Substitutions in a minibinder against a Bacteroides DUF3828 protein

The surface this binder covers on its target, a DUF3828 domain-containing protein from Bacteroides, is a patchwork of helices and loops. It is rich in acidic side chains, with hydrophobic residues scattered among them. The 68-residue minibinder meets it mainly with four strands and the neighbouring loops.

Target sequence: MKLRIVHLLLLQSVMLLLSCSNQSRKNMDTSAEPADVQANVSDSSRIEQEAIGMIEDFYEAYAASFMSTGKEALALGDSIKQKFLTKELIEKVDRLIEATDADPIIRAQDLGENDMKTLSVKHLNDNWYEVNYTSAKGSQYERAVSIPVRVVNVDGQYLIDDITPEN

Starting binder: MKESQFVRIRVEWNGNIYRFTYRKKYKGREFFVRKINIKTGELEIYTVKLEDLPEELREKVLKILEEI

A model of the two together, with the target as the first chain:
């Protein structure tokens, strides 16, 4: 009946484990080094993991709002955007929807119930991250989606402040 | 008062689950559709005008649109 039984989540778990192994290597190298060098490396990796986690939380919640319908779904989707996106980005999203007739957050009009099970987020450079998912995996409509997003920290809270439009 | 939002409607009809997506400013005149066969899981994706829906399905969609 549903292709979600394929259990692609196991592959995503393996990739998360690879991220953890890099931190343990750095700890072995610090016995005689200046603290500011180790602190800078730890802070950068921690910041990236926190930003990735926020983006994952947003996309999972946003995608779940697509499964609701009617006024409740609209209110939920709006509430999720307000929690994770800057006001300026919300306004840009509205303009992009008008210009392109698609939701720039997902680069589509809608999501399948299994699409976000394929979600993967990685750091690109500076404050930019790449959000990847596979739309309609296993069907004739299968499409790889890749969306660059920018993250800022506002008073200790990570927010998405930019999304690259689809060309 | 946002006119750019997408609205989504879910209808089960004739052995299929239909997900209709439209822009609020067009008020259900044309839909992006994901149709899933309940027994096989087969997916169809297309666009359709409200007037081209089968009558029974159109009536179900219109009833939900009135609630939104």
């Amino acid at each position: 009946m549903k292709l979600r039984i394929v259990h692609l989540l196991l592959l995503q778990s393996v990739m998360l484990l690879l991220s953890c192994s890099n931190q343990s290597r750095k700890n072995m190298d610090t016995s005689a080094e200046p603290a500011d060098v180790q602190a800078n490396v730890s802070d950068s990796s921690r910041i990236e993991q926190e930003a990735i986690g926020m983006i994952e939380d947003f996309y999972e919640a946003y995608a779940a709002s697509f499964m609701s319908t009617g006024k409740e779904a609209l209110a939920l989707g709006d509430s999720i955007k307000q929690k994770f996106l800057t006001k300026e980005l919300i306004e840009k999203v509205d303009r992009l929807i008008e210009a392109t007739d698609a939701d720039p957050i997902i680069r589509a009009q809608d999501l399948g119930e299994n699409d976000m099970k394929t979600l993967s987020v990685k750091h690109l450079n500076d404050n930019w991250y790449e959000v990847n998912y596979t739309s309609a995996k296993g069907s004739q409509y299968e499409r790889a989606v890749s969306i660059p997003v920018r993250v800022v920290n506002v008073d200790g809270q990570y927010l998405i402040d930019d999304i690259t439009p689809e060309n | 008062m946002k006119e750019s939002q997408f609205v989504r409607i879910r209808v089960e009809w004739n052995g299929n689950i239909y997900r209709f997506t439209y822009r609020k400013k067009y008020k259900g005149r044309e839909f992006f559709v994901r149709k899933i066969n309940i027994k096989t899981g087969e997916l169809e994706i297309y666009t359709v005008k409200l007037e081209d829906l089968p009558e029974e399905l159109r009536e179900k969609v219109l009833k939900i649109l009135e609630e939104i």

All structures and binding effects described here are computed, and none is measured. Each variant is made from the best design so far, called the reference, and compared with it.

1. For the E3K variant, the predicted strength of binding stays about the same. The binder's E3, in the N-terminal loop, has no steady partner, and lysine only grazes the target's E98, so the new positive charge finds no salt bridge. The starting design remains the reference.

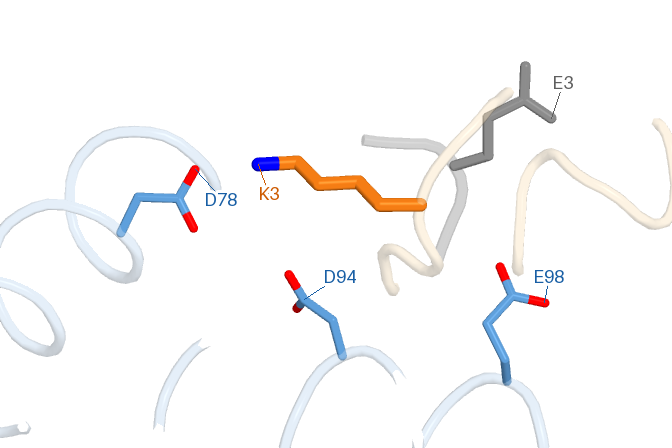
E3K near target D78, D94 and E98, with the old side chain gray, the new one orange and target residues blue. Each close-up shows one of several predicted models, with close polar atoms joined by dashes; some don't hold up in repeat predictions, and the text doesn't count them.

2. For R10N, we'd expect stronger binding than the reference's. Arginine on strand 1 merely brushes target T69. Asparagine hydrogen-bonds to the backbone of target F66, M67 and S68, rests against M67 and adds a main-chain bond to T69. A short amide seems well matched to this exposed backbone. R10N is carried forward.

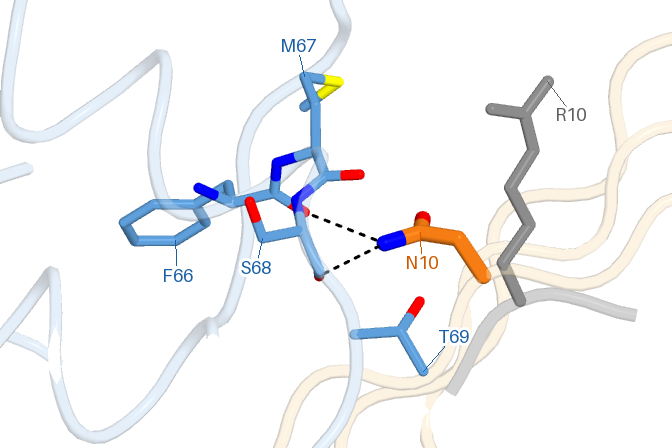
R10N beside target F66, M67, S68 and T69.

3. R34V appears in the model to impair binding severely. From strand 3, arginine lies against target D110, L111 and G112, forming a salt bridge with D110 and a hydrogen bond with S135. With valine, the binder cannot be placed reliably, presumably because a short, neutral side chain can supply neither polar link.

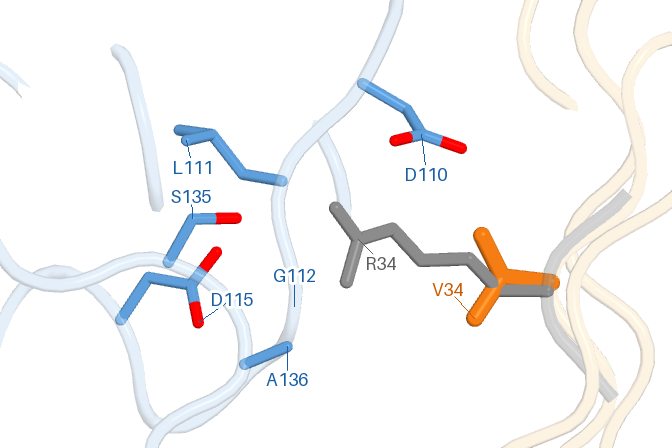
R34V laid onto the earlier pose, with target D110, L111, G112 and S135.

4. Versus the reference, K25L is predicted to bind worse. The loop lysine skims target E98 and D101, whereas leucine makes no lasting contact, and the binder's neighbouring Y26 loses its hydrogen bond to D101. Even a loosely placed positive charge may help beside these acids.

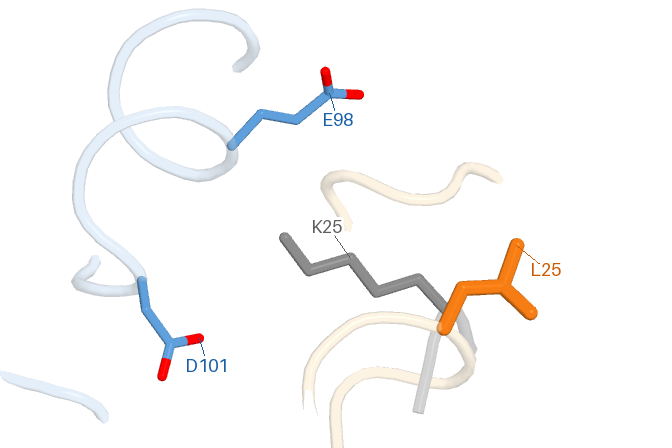
K25L near target E98 and D101.

5. Applied to this binder, M1L is predicted to benefit binding. The N-terminal methionine rests on target L74, which leucine hardly reaches, and the binder's K2 loses its salt bridge to target D94. These thinner contacts do not explain the gain. M1L joins R10N in the reference.

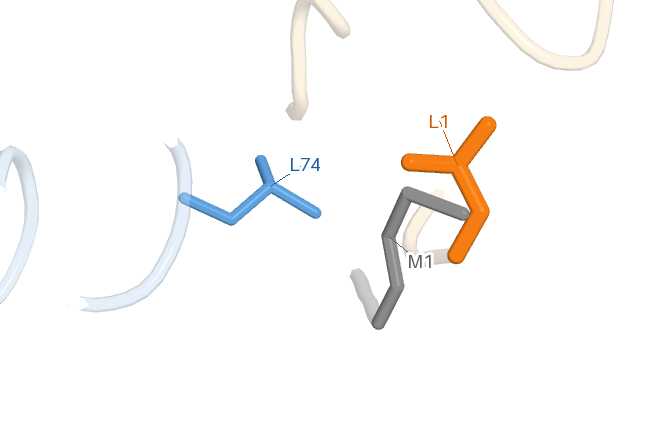
M1L beside target L74.

6. R8K on this target is a probable impairment, as modelled. Lysine on strand 1 keeps arginine's contacts with the target: packing against F66, hydrogen bonds to the G70 and Q109 backbone, and the D110 salt bridge. However, the binder's N10 loses its bonds to target F66 and M67, so the cost may be indirect.

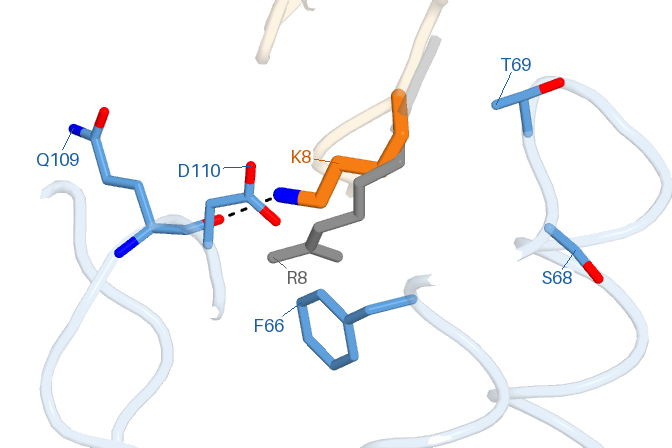
R8K among target F66, T69, Q109 and D110.

7. For the N10R variant, the computed strength of binding shrinks. Restoring arginine keeps the main-chain bond to target T69 but gives up those to the F66, M67 and S68 backbone. This supports the idea that the asparagine side chain is what suits this spot.

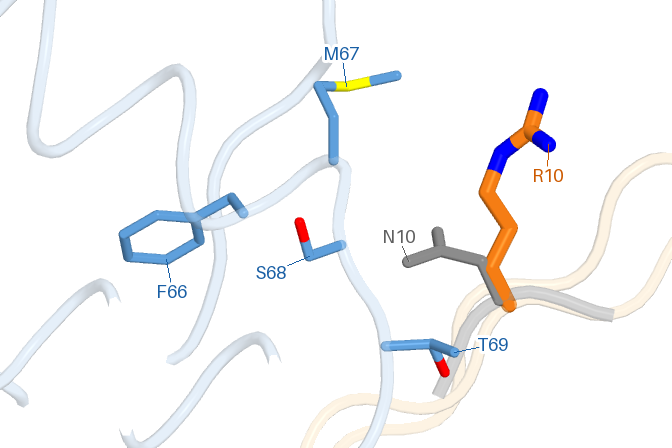
N10R beside target F66, M67, S68 and T69.

8. For E3K, now on the M1L/R10N background, we'd expect weaker binding than the reference's. Either side chain only grazes target E98, but the binder's R8 and T21 lose their links to target D110. A substitution that looks neutral in one background can evidently carry a cost in another.

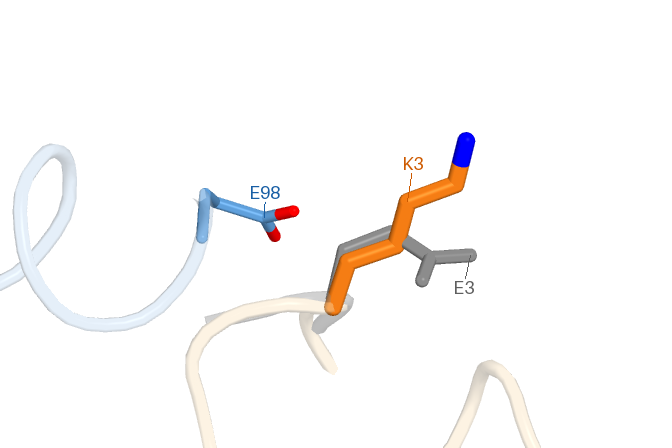
E3K near target E98.

9. Y22K appears to weaken predicted binding. The strand 2 tyrosine has no steady target contact, and lysine just reaches target Q109. Yet the pose shifts, with the binder's Q5 moving from target L74 to I97. The tyrosine may help by supporting the binder's own shape.

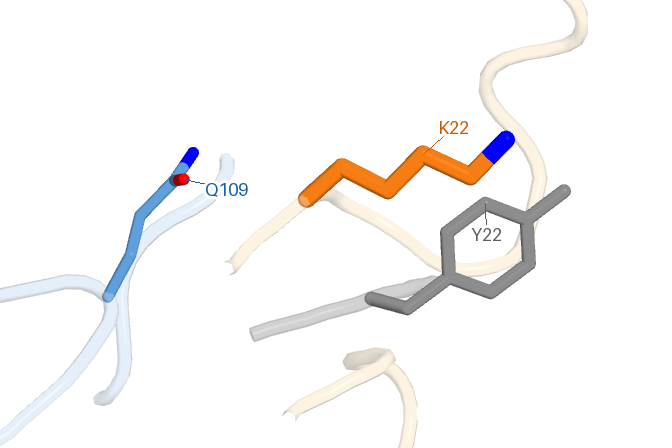
Y22K near target Q109.

10. Compared with the reference, I68L binds worse in the model. Both versions of the C-terminal residue sit against target G70 and K71, so local contacts offer no explanation. Farther away, the binder's T21 and R23 lose their packing against target D110 and I97, respectively.

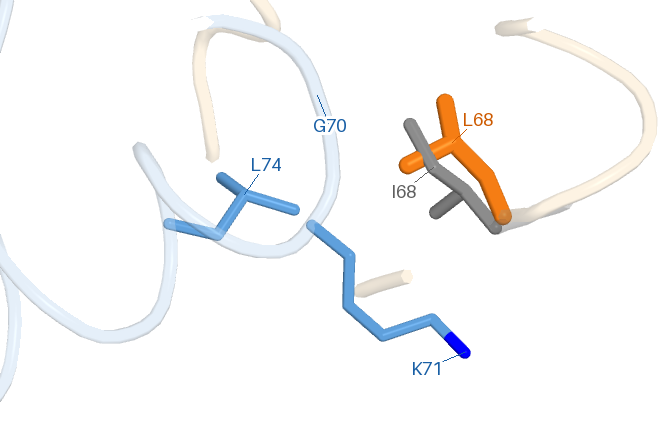
I68L beside target G70, K71 and L74.

11. In this binder, I45S is predicted to be highly detrimental. Serine on strand 4 retains both the backbone hydrogen bond and the contact with target Y141, but offers the ring much less hydrophobic surface than isoleucine, a plausible cause. The binder's N10 also loses its bonds to target F66 and M67.

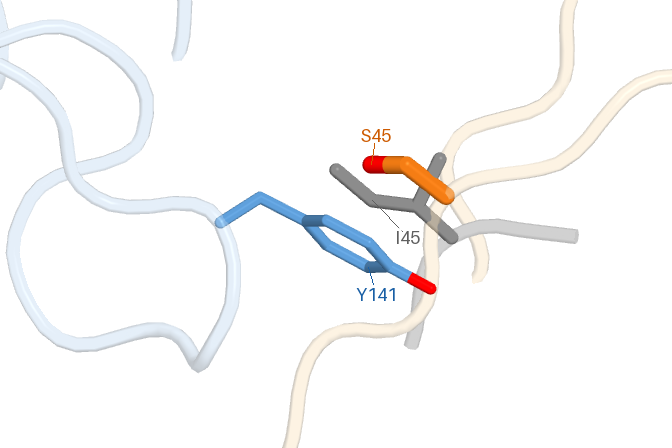
I45S beside target Y141.

12. S4E comes out of the calculation as a probable large impairment. The small loop serine fits against target D94 and E98, while glutamate keeps only a glancing contact with D94. Added bulk and negative charge probably sit badly between these acids. The binder's N10 also lets go of the target's F66, M67 and S68 backbone.

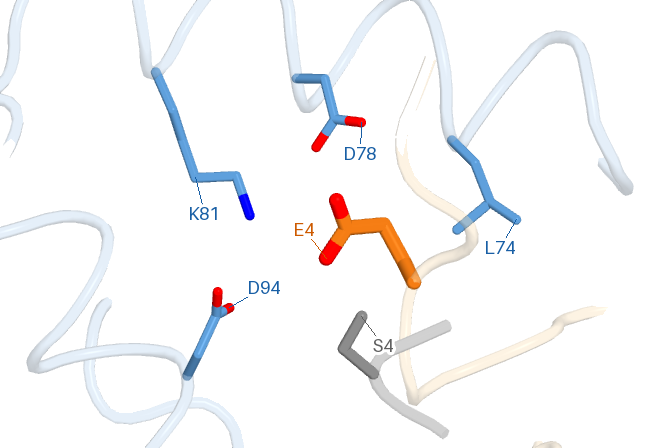
S4E with the old binder laid onto the new pose, near target L74, D78, K81 and D94.

13. For the E3Q variant, predicted binding strength falls. Glutamine, like glutamate, only brushes target E98. Elsewhere the binder's R23 gains a salt bridge to E98, while its R19, T21 and I64 lose some packing. Nothing at position 3 itself accounts for the result.

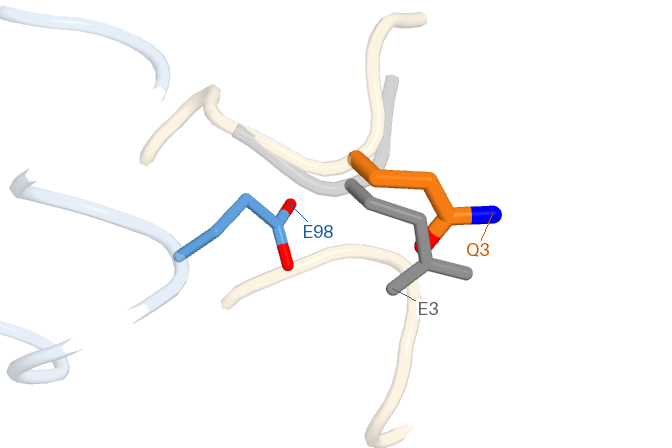
E3Q near target E98.

14. With N10Q, we'd expect binding to be weaker than the reference's. Glutamine carries the same amide one methylene farther out, yet loses the hydrogen bonds along target F66 to T69 and is left skimming T69. Taken with arginine, this suggests that side-chain length is decisive here.

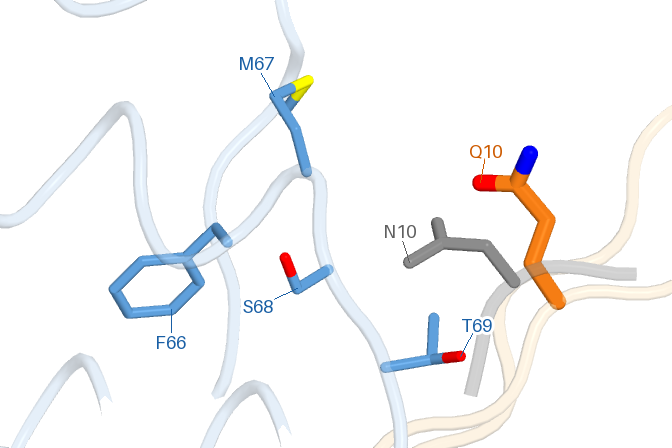
N10Q beside target F66, M67, S68 and T69.

15. Y26S appears to impair modelled binding greatly. The loop tyrosine leans on target D101 and hydrogen-bonds to both D101 and Q109. Serine has a hydroxyl too, but makes no steady contact, probably because it lacks the ring needed to span the gap.

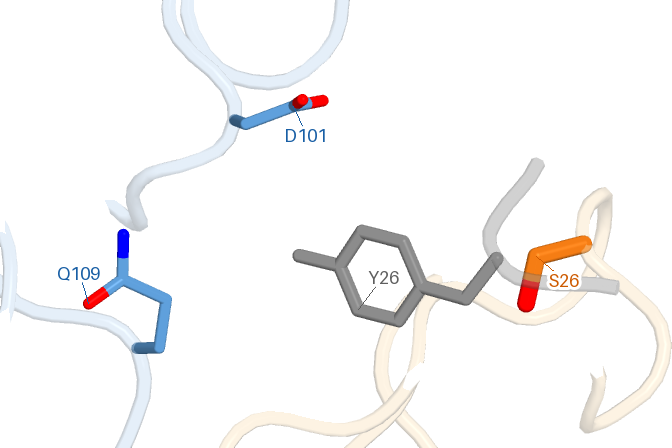
Y26S near target D101 and Q109.

16. Against the reference, R23E is predicted to bind far worse. The loop arginine lies along target I97, hydrogen-bonds to its backbone and forms a salt bridge with D101. With glutamate, no dependable pose emerges, consistent with attraction turning into repulsion at this acidic patch.

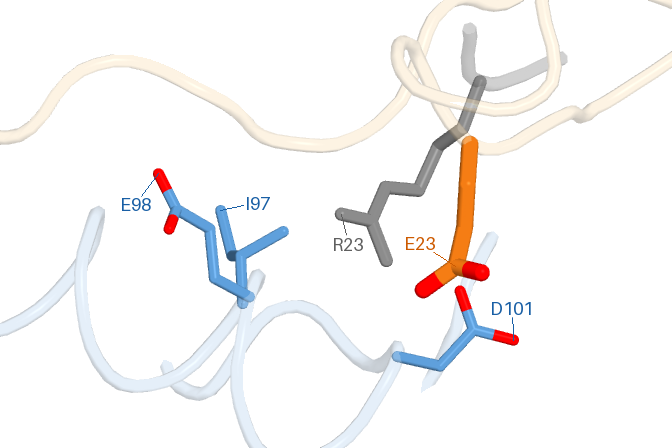
R23E laid onto the earlier pose, with target I97, E98 and D101.

17. Applied at the same position, R23L is predicted to be detrimental. Leucine touches target D101 but loses the salt bridge and the hold on I97. The pose shifts, and new salt bridges from binder K2 and K25 to target D94 and E98 do not make up the difference. A neutral residue costs less than an acidic one, suggesting that charge matters here.

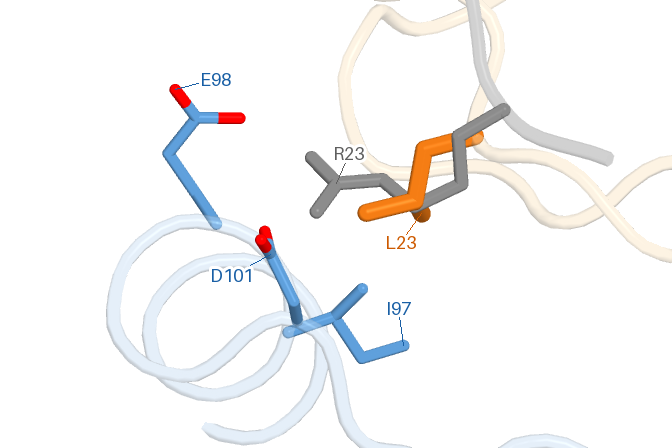
R23L near target I97, E98 and D101.

18. For I45Y, the prediction is a probable impairment. Tyrosine spreads across target A136, S139 and Y141, but the backbone hydrogen bond to Y141 disappears, as does the bond from binder T21 to target D110. The ring may be too bulky to let strand 4 sit close, where serine seems too small and polar.

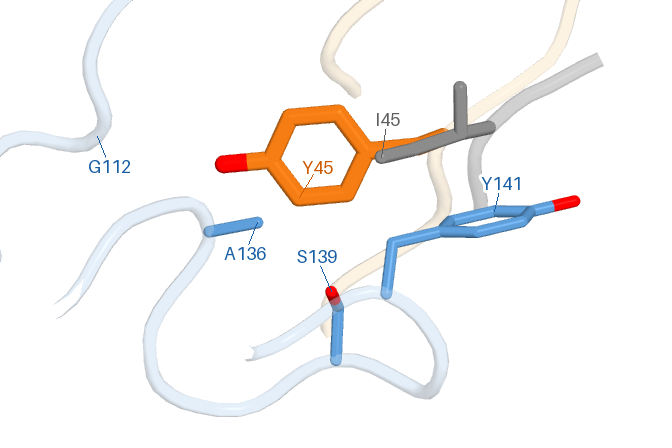
I45Y among target G112, A136, S139 and Y141.

The best design overall is M1L/R10N, which has a confidently modelled interface and is predicted to bind far better than the start.

Final binder: LKESQFVRINVEWNGNIYRFTYRKKYKGREFFVRKINIKTGELEIYTVKLEDLPEELREKVLKILEEI

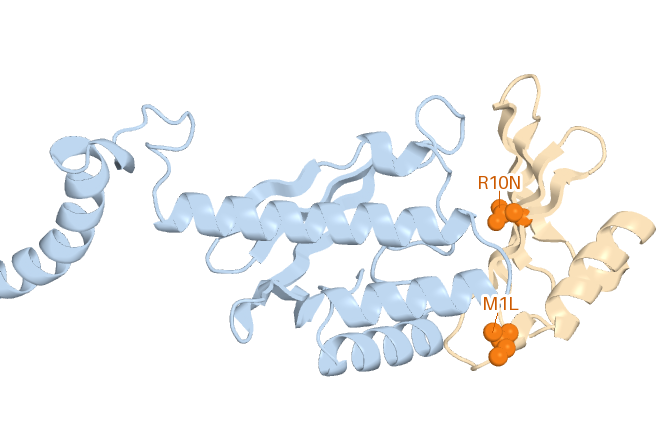
The final complex, with the target pale blue, the binder pale orange and the M1L/R10N side chains as orange spheres.

The predictions favor a binder that meets this target's acids with arginines: R23 at target D101, and R8 and R34 at target D110. They also favor polar groups of a particular reach, with asparagine at binder position 10 for the target's F66 to S68 backbone and tyrosine at 26 for target D101 and Q109. Binder position 45 does best with a medium-sized hydrophobe, isoleucine, against target Y141, and position 4 with a small, neutral serine. The binder's L1, E3, Y22, K25 and I68 are preferred too, although their contacts say less about why.

The changes to avoid are acids at binder positions 4 and 23, longer side chains at 10, and small ones at 26, 34 and 45. Even conservative substitutions such as R8K, N10Q and I68L are predicted to cost binding.